Interviewer: A phenylalanine sits on a loop of the target, an OST-HTH/LOTUS domain-containing protein from Bacteroidota, and a 64-residue minibinder gathers around it.

The target sequence is KKSSKANYDKITSKDIQLISQTIEDLADDDGWAFLGDVGSLLQKKQPNFDSRNYGFAKLTPLISSIDTFEIDKRESGNGRFKLVYVRIQEKKTKKHSRRKRTV

The starting binder is EEEEEEEDAGLPPEERRERRLLRGIARQNNLYKYDRSTWERLRSAPSVEAMEDILERYIRENGD

Computed backbone of the complex, before any changes:
Amino acid sequence: KKSSKANYDKITSKDIQLISQTIEDLADDDGWAFLGDVGSLLQKKQPNFDSRNYGFAKLTPLISSIDTFEIDKRESGNGRFKLVYVRIQEKKTKKHSRRKRTV
Amino acid sequence: EEEEEEEDAGLPPEERRERRLLRGIARQNNLYKYDRSTWERLRSAPSVEAMEDILERYIRENGD
């Protein structure tokens, strides 16, 4: 984790809505969207969007910092690369307590 | 830019999908923002394996 630096943009609800809409536009039947495609479409929707504005070198850690989204890392077919998928985390049902697996 | 390289026209569907995925991984790593010449080499690579080699080296050298 980088030390704090003043003047990074804060992640706003509008930013979260933009990311959520982008994921929905690209999501498969299970709700998962390839983060590479999400990043590309985000840039088209808002050309000045950049994870570095929020203090993150890459898009993956930016997305991981937001509770709204869930990350799934998958291996490429030959195992050389990790493919990062993102999904809008389903709103927790009122039937279940907030019992998460520890990180 | 390089229209000859546009979306891998004329390639088998599986190969086009693989190339698209590899370009997506490059975007995850901000390749075109940090190293435009490598980004151009990636897009113009003659095969999926060539793309993988370029990208793997980049990530190894610059991937956190």

What surrounds that ring?

Designer: The target's Phe81 meets the binder's Leu22 and Ile25 from helix 2, and Glu52, Leu55, Glu56 and Ile59 from helix 4. The binder's loop after helix 2 reaches toward the target's Asp50, Arg52 and Ala57. All structures and binding effects here are computed, with nothing measured. Each design is compared with the incumbent, the best so far.

Interviewer: Should the binder replacement Asn30Glu count as a gain of binding?

Designer: Yes, a predicted gain, and it becomes the incumbent. In that loop, Asn30 hydrogen-bonds to the backbone of the target's Ala57. Glu30 bonds instead to the backbone of Leu59 and rests against Lys58. Its longer reach and negative charge plausibly suit a backbone NH beside a lysine.

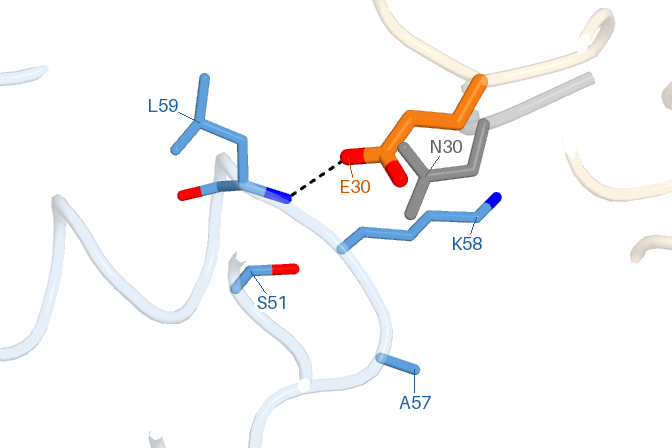
Asn30Glu near the target's Ala57, Lys58 and Leu59, with the old side chain gray, the new one orange and target residues blue. These views use one predicted model apiece and draw its polar contacts as dashes; a bond that most other predictions lack is treated as absent in the text.

Interviewer: Are Leu31Met, Trp39Met and Gly63Pro together likely to hurt the interaction?

Designer: No, they are predicted to help greatly, and all are carried forward. Positions 31 and 39 make no lasting target contact before or after, while Pro63 now grazes the target's Ala57 and Lys58. The binder's Tyr34 trades a bond to the target's Ala57 backbone for contacts with Asp50 and Arg52. Proline may steady the tail, but no single replacement can take the credit.

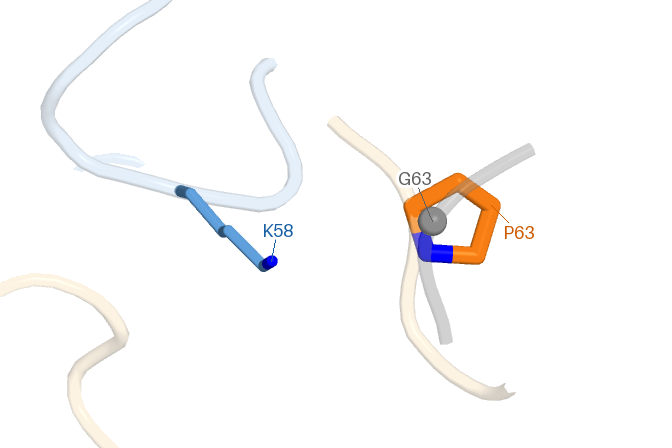
Gly63Pro beside the target's Lys58, with the old binder laid onto the new pose.

Interviewer: Does Ile25Met lose or gain affinity?

Designer: It loses predicted affinity. Both side chains lie against the target's Phe81 and Leu83, so the contacts alone don't explain it. Perhaps rigid, branched isoleucine fits this hydrophobic patch better than flexible methionine.

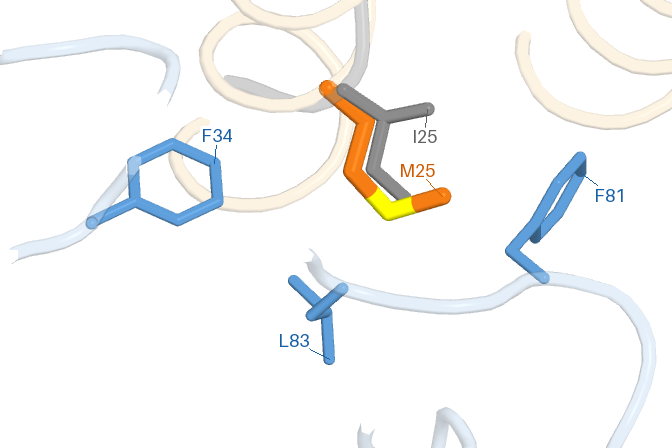
Ile25Met among the target's Phe34, Phe81 and Leu83.

Interviewer: Is the binder worse after Asn29Tyr?

Designer: Yes, far worse in the model. Asn29, in helix 2, hydrogen-bonds to the target's Lys58, whereas tyrosine merely brushes Lys82. The backbone of the binder's Asn62 also lets go of Lys58. The ring is probably too large to keep this polar arrangement.

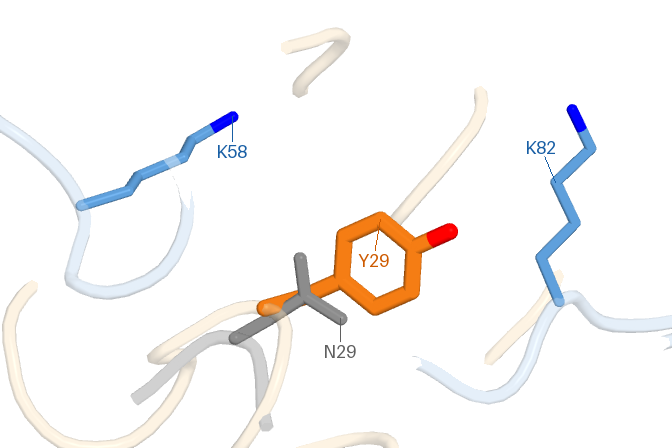
Asn29Tyr with the target's Lys58 and Lys82.

Interviewer: Do Glu7Leu, Glu30Gly and Pro63Gly make a gain-of-binding design?

Designer: No, the computed loss is large. Position 7 stays off the target and position 63 remains peripheral, but Gly30 gives up the bond to the target's Leu59 backbone. The binder's Arg27 also loses its salt bridge with the target's Asp37. The glycines may loosen the loop and tail, though their effects can't be separated.

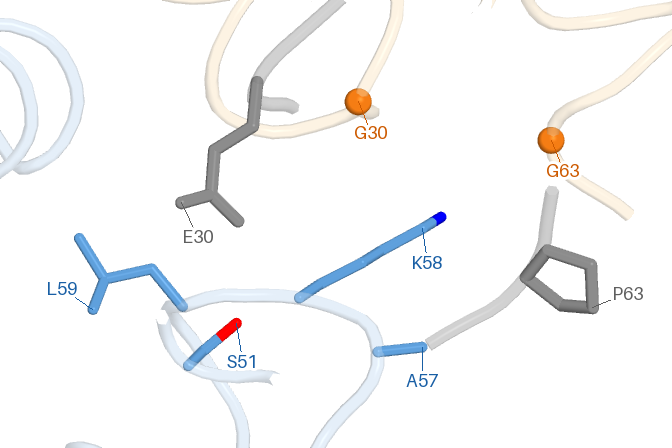
Glu30Gly and Pro63Gly near the target's Ala57, Lys58 and Leu59.

Interviewer: Would Asn29Tyr with Ser44Ala and Asp64Gln hurt the interaction?

Designer: Yes, it is predicted to hurt. Tyr29 again lacks the hydrogen bond to the target's Lys58, and position 44, in helix 3, stays clear of the target. In the tail, Gln64 exchanges aspartate's salt bridge with Lys58 and contact with Pro61 for a hydrogen bond to the target's Thr60. The setback is milder than with Asn29Tyr alone, but neither companion is isolated.

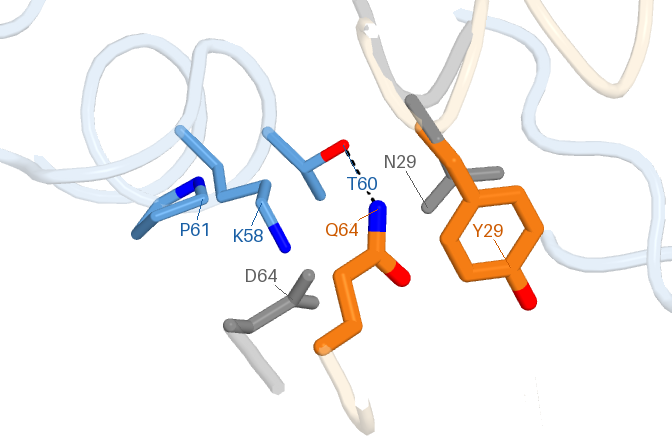
Asp64Gln and Asn29Tyr around the target's Lys58, Thr60 and Pro61.

Interviewer: Does Glu7Leu alone lose or gain affinity?

Designer: It gains predicted affinity and joins the incumbent. Neither residue at this helix 1 position holds a contact with the target, so the interface offers no explanation. Leucine might ease charge repulsion in a glutamate-rich stretch. The result also points to the glycines as the trouble in the earlier design containing it.

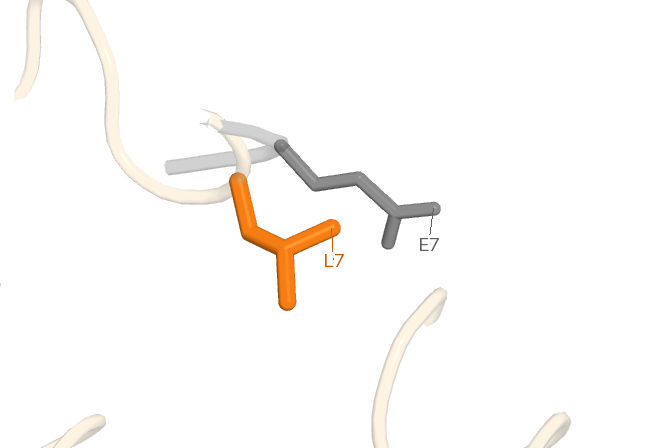
Glu7Leu, with no target residue close enough to be drawn.

Interviewer: Does Tyr34Asp make a worse binder?

Designer: Yes, a much worse one by prediction. From the loop, Tyr34 hydrogen-bonds to the target's Asp50 and leans on Arg52. Aspartate keeps neither contact. It is probably too short, and its charge would be unwelcome near Asp50.

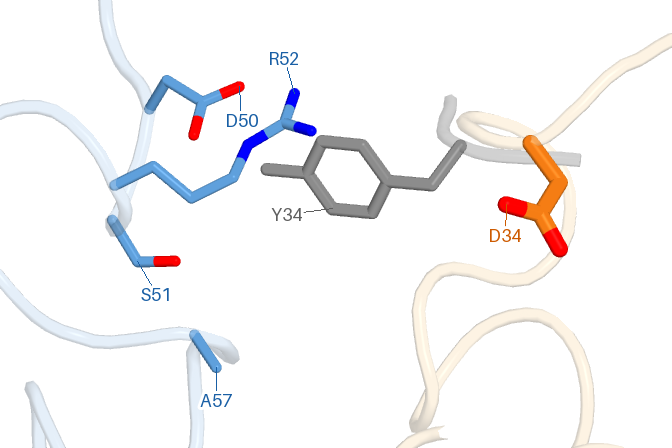
Tyr34Asp facing the target's Asp50, Ser51, Arg52 and Ala57.

Interviewer: Should Leu22Trp, Gly24Ile and Arg27Lys together be considered a gain?

Designer: No, the predicted loss is large, and the binder has no reliable placement. In the incumbent's helix 2, Leu22 meets the target's Phe81, Gly24 skims Phe34 and Gly36, and Arg27 pairs with Asp37. Added bulk at 22 or 24 could push the helix away, and lysine could weaken the pairing, but blame can't be assigned.

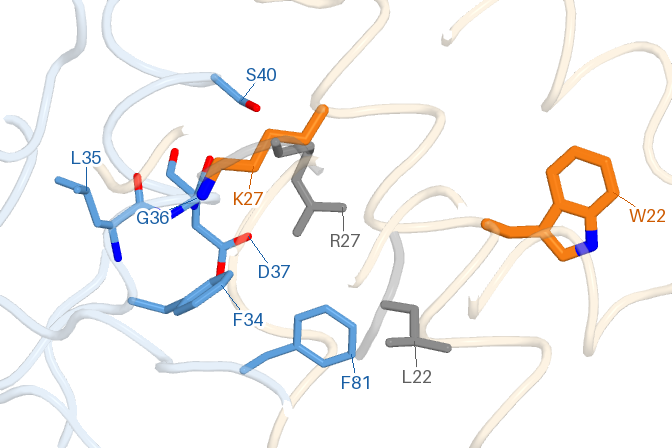
Arg27Lys and Leu22Trp laid onto the earlier design's pose, near the target's Phe34, Asp37 and Phe81.

Interviewer: Are Gln28Ile, Glu56Asp and Asn62Glu likely to hurt?

Designer: Yes, severely in the model, which again finds no trustworthy pose. The incumbent's Gln28, in helix 2, nestles among the target's Phe34, Leu35, Leu83 and Val84 and hydrogen-bonds to the backbone of Lys82 and Val84. Glu56 pairs with the target's Arg80 and touches Phe81, while Asn62 bonds to Lys58 through its backbone. Losing glutamine's amide or shortening the acid could each matter.

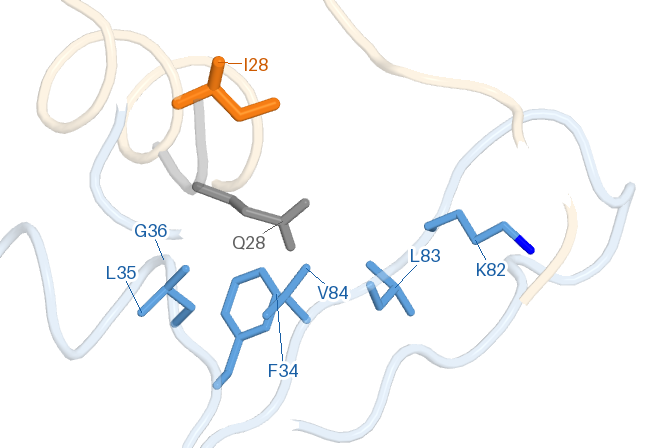
Gln28Ile laid onto the earlier design's pose, by the target's Phe34, Leu35, Lys82, Leu83 and Val84.

Interviewer: Which way does affinity move with Leu22Val?

Designer: Predicted affinity falls sharply, and the placement becomes uncertain. Leu22 presses on the target's Phe81. Valine is shorter and less comfortable in a helix, so it may miss the ring or unsettle helix 2. With tryptophan also part of a losing design, leucine's shape seems to matter.

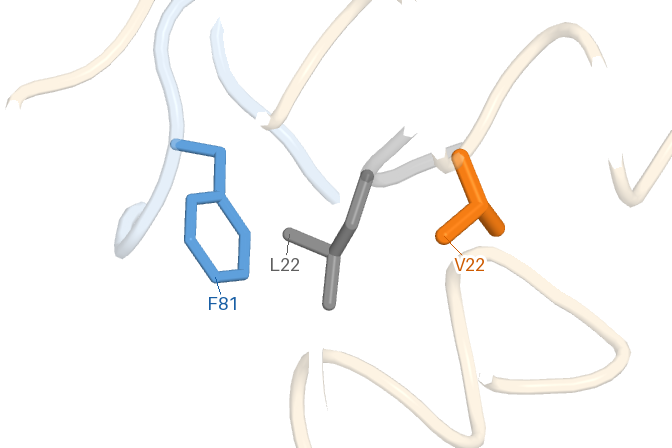
Leu22Val next to the target's Phe81.

Interviewer: Is the binder worse after Tyr32Arg?

Designer: Yes, its modelled binding is far worse. Tyr32, in the loop, lies against the target's Gln43, while arginine only grazes Ser40. A flat ring probably covers this helix surface better than a flexible cation, especially with the target's Lys44 nearby.

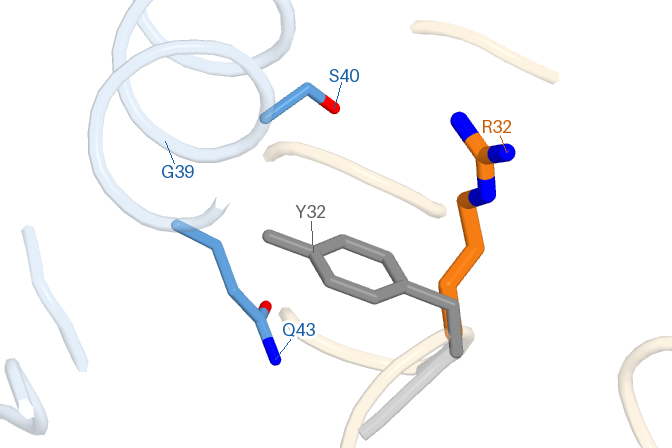
Tyr32Arg beside the target's Gly39, Ser40 and Gln43.

Interviewer: Is Glu30Tyr a gain-of-binding replacement?

Designer: No, it is a large predicted loss. Tyrosine hydrogen-bonds to the target's Ser51 and spreads across Ala57, Lys58 and Leu59, but drops glutamate's bond to the Leu59 backbone. Meanwhile the binder's Gln28 slips off the target's Phe34 and Leu83, and its Lys33 approaches the like-charged Arg52. The ring seems to win its contacts by disturbing the neighbours.

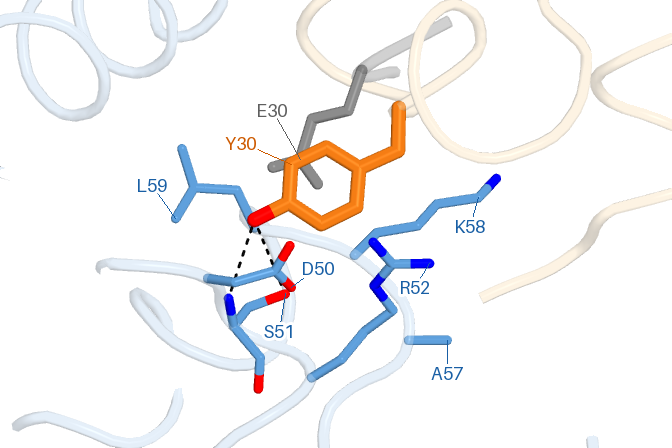
Glu30Tyr among the target's Ser51, Arg52, Ala57, Lys58 and Leu59.

Interviewer: Would Ile25Leu, Glu30Gln and Glu49Trp hurt the interaction?

Designer: Yes, the model expects them to. Leu25 still meets the target's Phe81 and Leu83. Gln30 keeps the backbone bond to the target's Leu59 but loses the packing there, along with the charge. Trp49, in helix 4, just reaches the target's Arg80, where glutamate has no lasting contact. Shape at 25 or charge at 30 may matter, but neither is isolated.

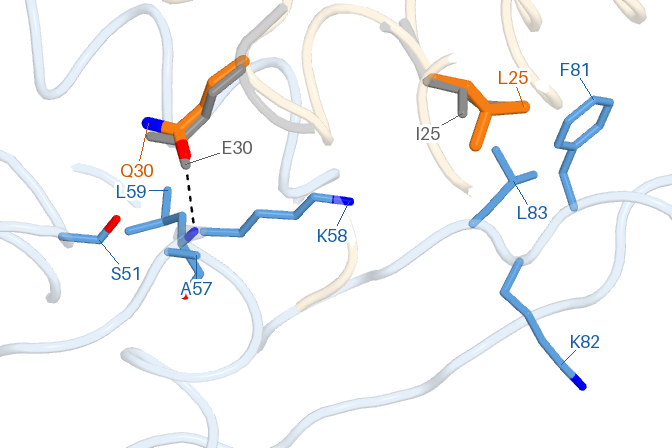
Ile25Leu and Glu30Gln with the target's Lys58, Leu59, Phe81 and Leu83.

Interviewer: Does Gln28Thr gain or lose affinity?

Designer: It loses a great deal of predicted affinity. Threonine still touches the target's Leu35 and Val84 and bonds to the Gly36 backbone, but gives up Phe34, Leu83 and the backbone bonds to Lys82 and Val84. It appears too short to replace an amide that can both donate to and accept from the target's strand.

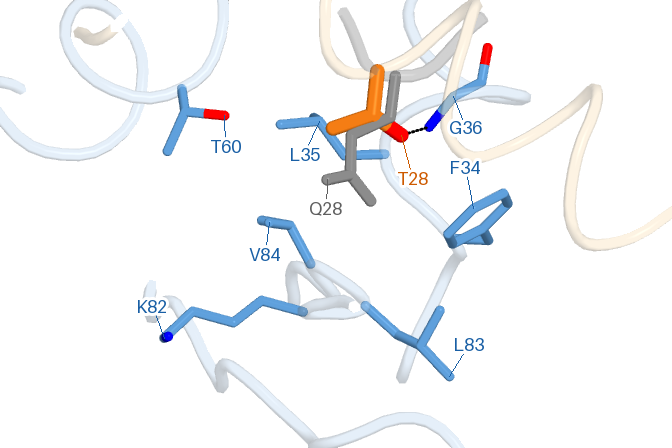
Gln28Thr near the target's Leu35, Gly36, Lys82, Leu83 and Val84.

Interviewer: Does Arg27Met leave a worse binder?

Designer: Yes, far worse by prediction. Methionine keeps the contact with the target's Gly36 and adds Ser40, but cannot form the salt bridge with Asp37. The adjacent Gln28 of the binder also loses some packing. That charge pair probably helps position helix 2.

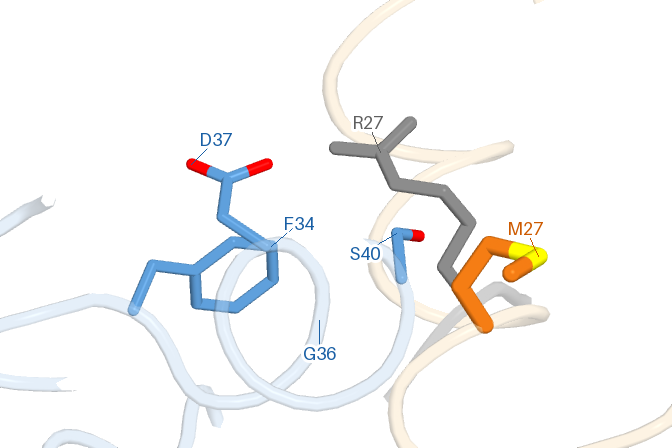
Arg27Met beside the target's Gly36, Asp37 and Ser40.

Interviewer: Should Gln28Ile alone be considered a gain?

Designer: No, the computed loss is large, with no dependable pose. Isoleucine has no side-chain group to bond with the backbone of the target's Lys82 and Val84. As with threonine, its short, branched shape seems unsuitable despite the hydrophobic surroundings. This replacement could suffice to explain the earlier loss alongside Glu56Asp and Asn62Glu.

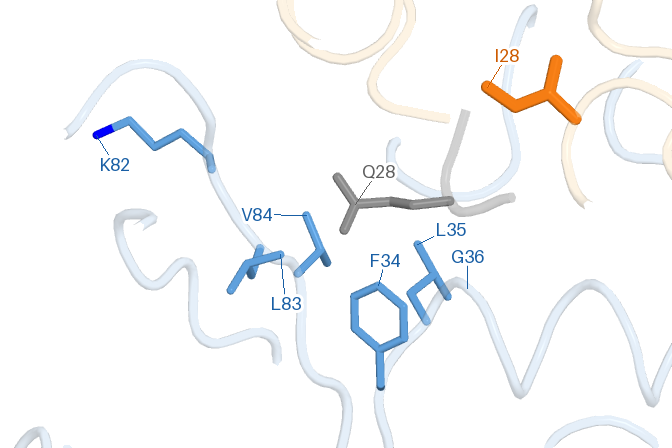
Gln28Ile alone, laid onto the earlier design's pose by the target's Phe34, Leu35, Lys82, Leu83 and Val84.

Interviewer: Which design is best overall?

Designer: The one carrying Glu7Leu, Asn30Glu, Leu31Met, Trp39Met and Gly63Pro. It is predicted to bind far better than the start, with a confidently modelled interface.

Its sequence is EEEEEELDAGLPPEERRERRLLRGIARQNEMYKYDRSTMERLRSAPSVEAMEDILERYIRENPD

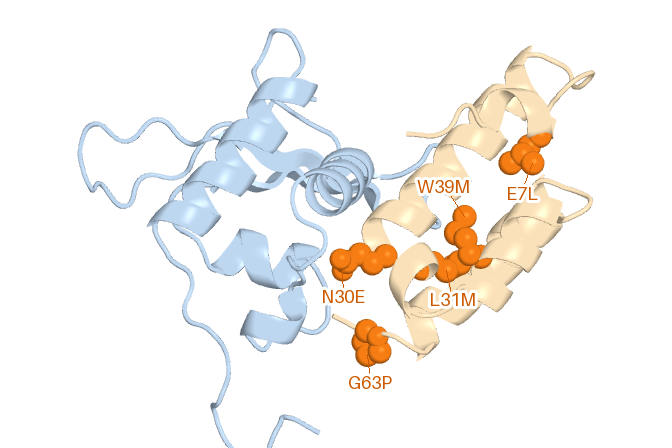
The whole final complex, with the target pale blue, the binder pale orange and the side chains that differ from the start as orange spheres.

Interviewer: What does this target want from a binder?

Designer: The predictions favor a close hydrophobic fit, with the binder's Leu22 and Ile25 on the target's Phe81, and glutamine at 28 to bond with the strand backbone. The binder's Leu55 and Ile59 also cover Phe81, and its Glu52, Asp53 and Glu56 pair with the target's Arg80, though none of these is tested alone.

They also favor arginine at 27 for the target's Asp37, asparagine at 29 for Lys58, glutamate at 30 for the Leu59 backbone, and tyrosines at 32 and 34 for Gln43 and for Asp50 and Arg52. They count against tyrosine at 29 or 30, short branched residues at 22 or 28, methionine at 25 or 27, and swapping the loop's tyrosines for arginine at 32 or aspartate at 34.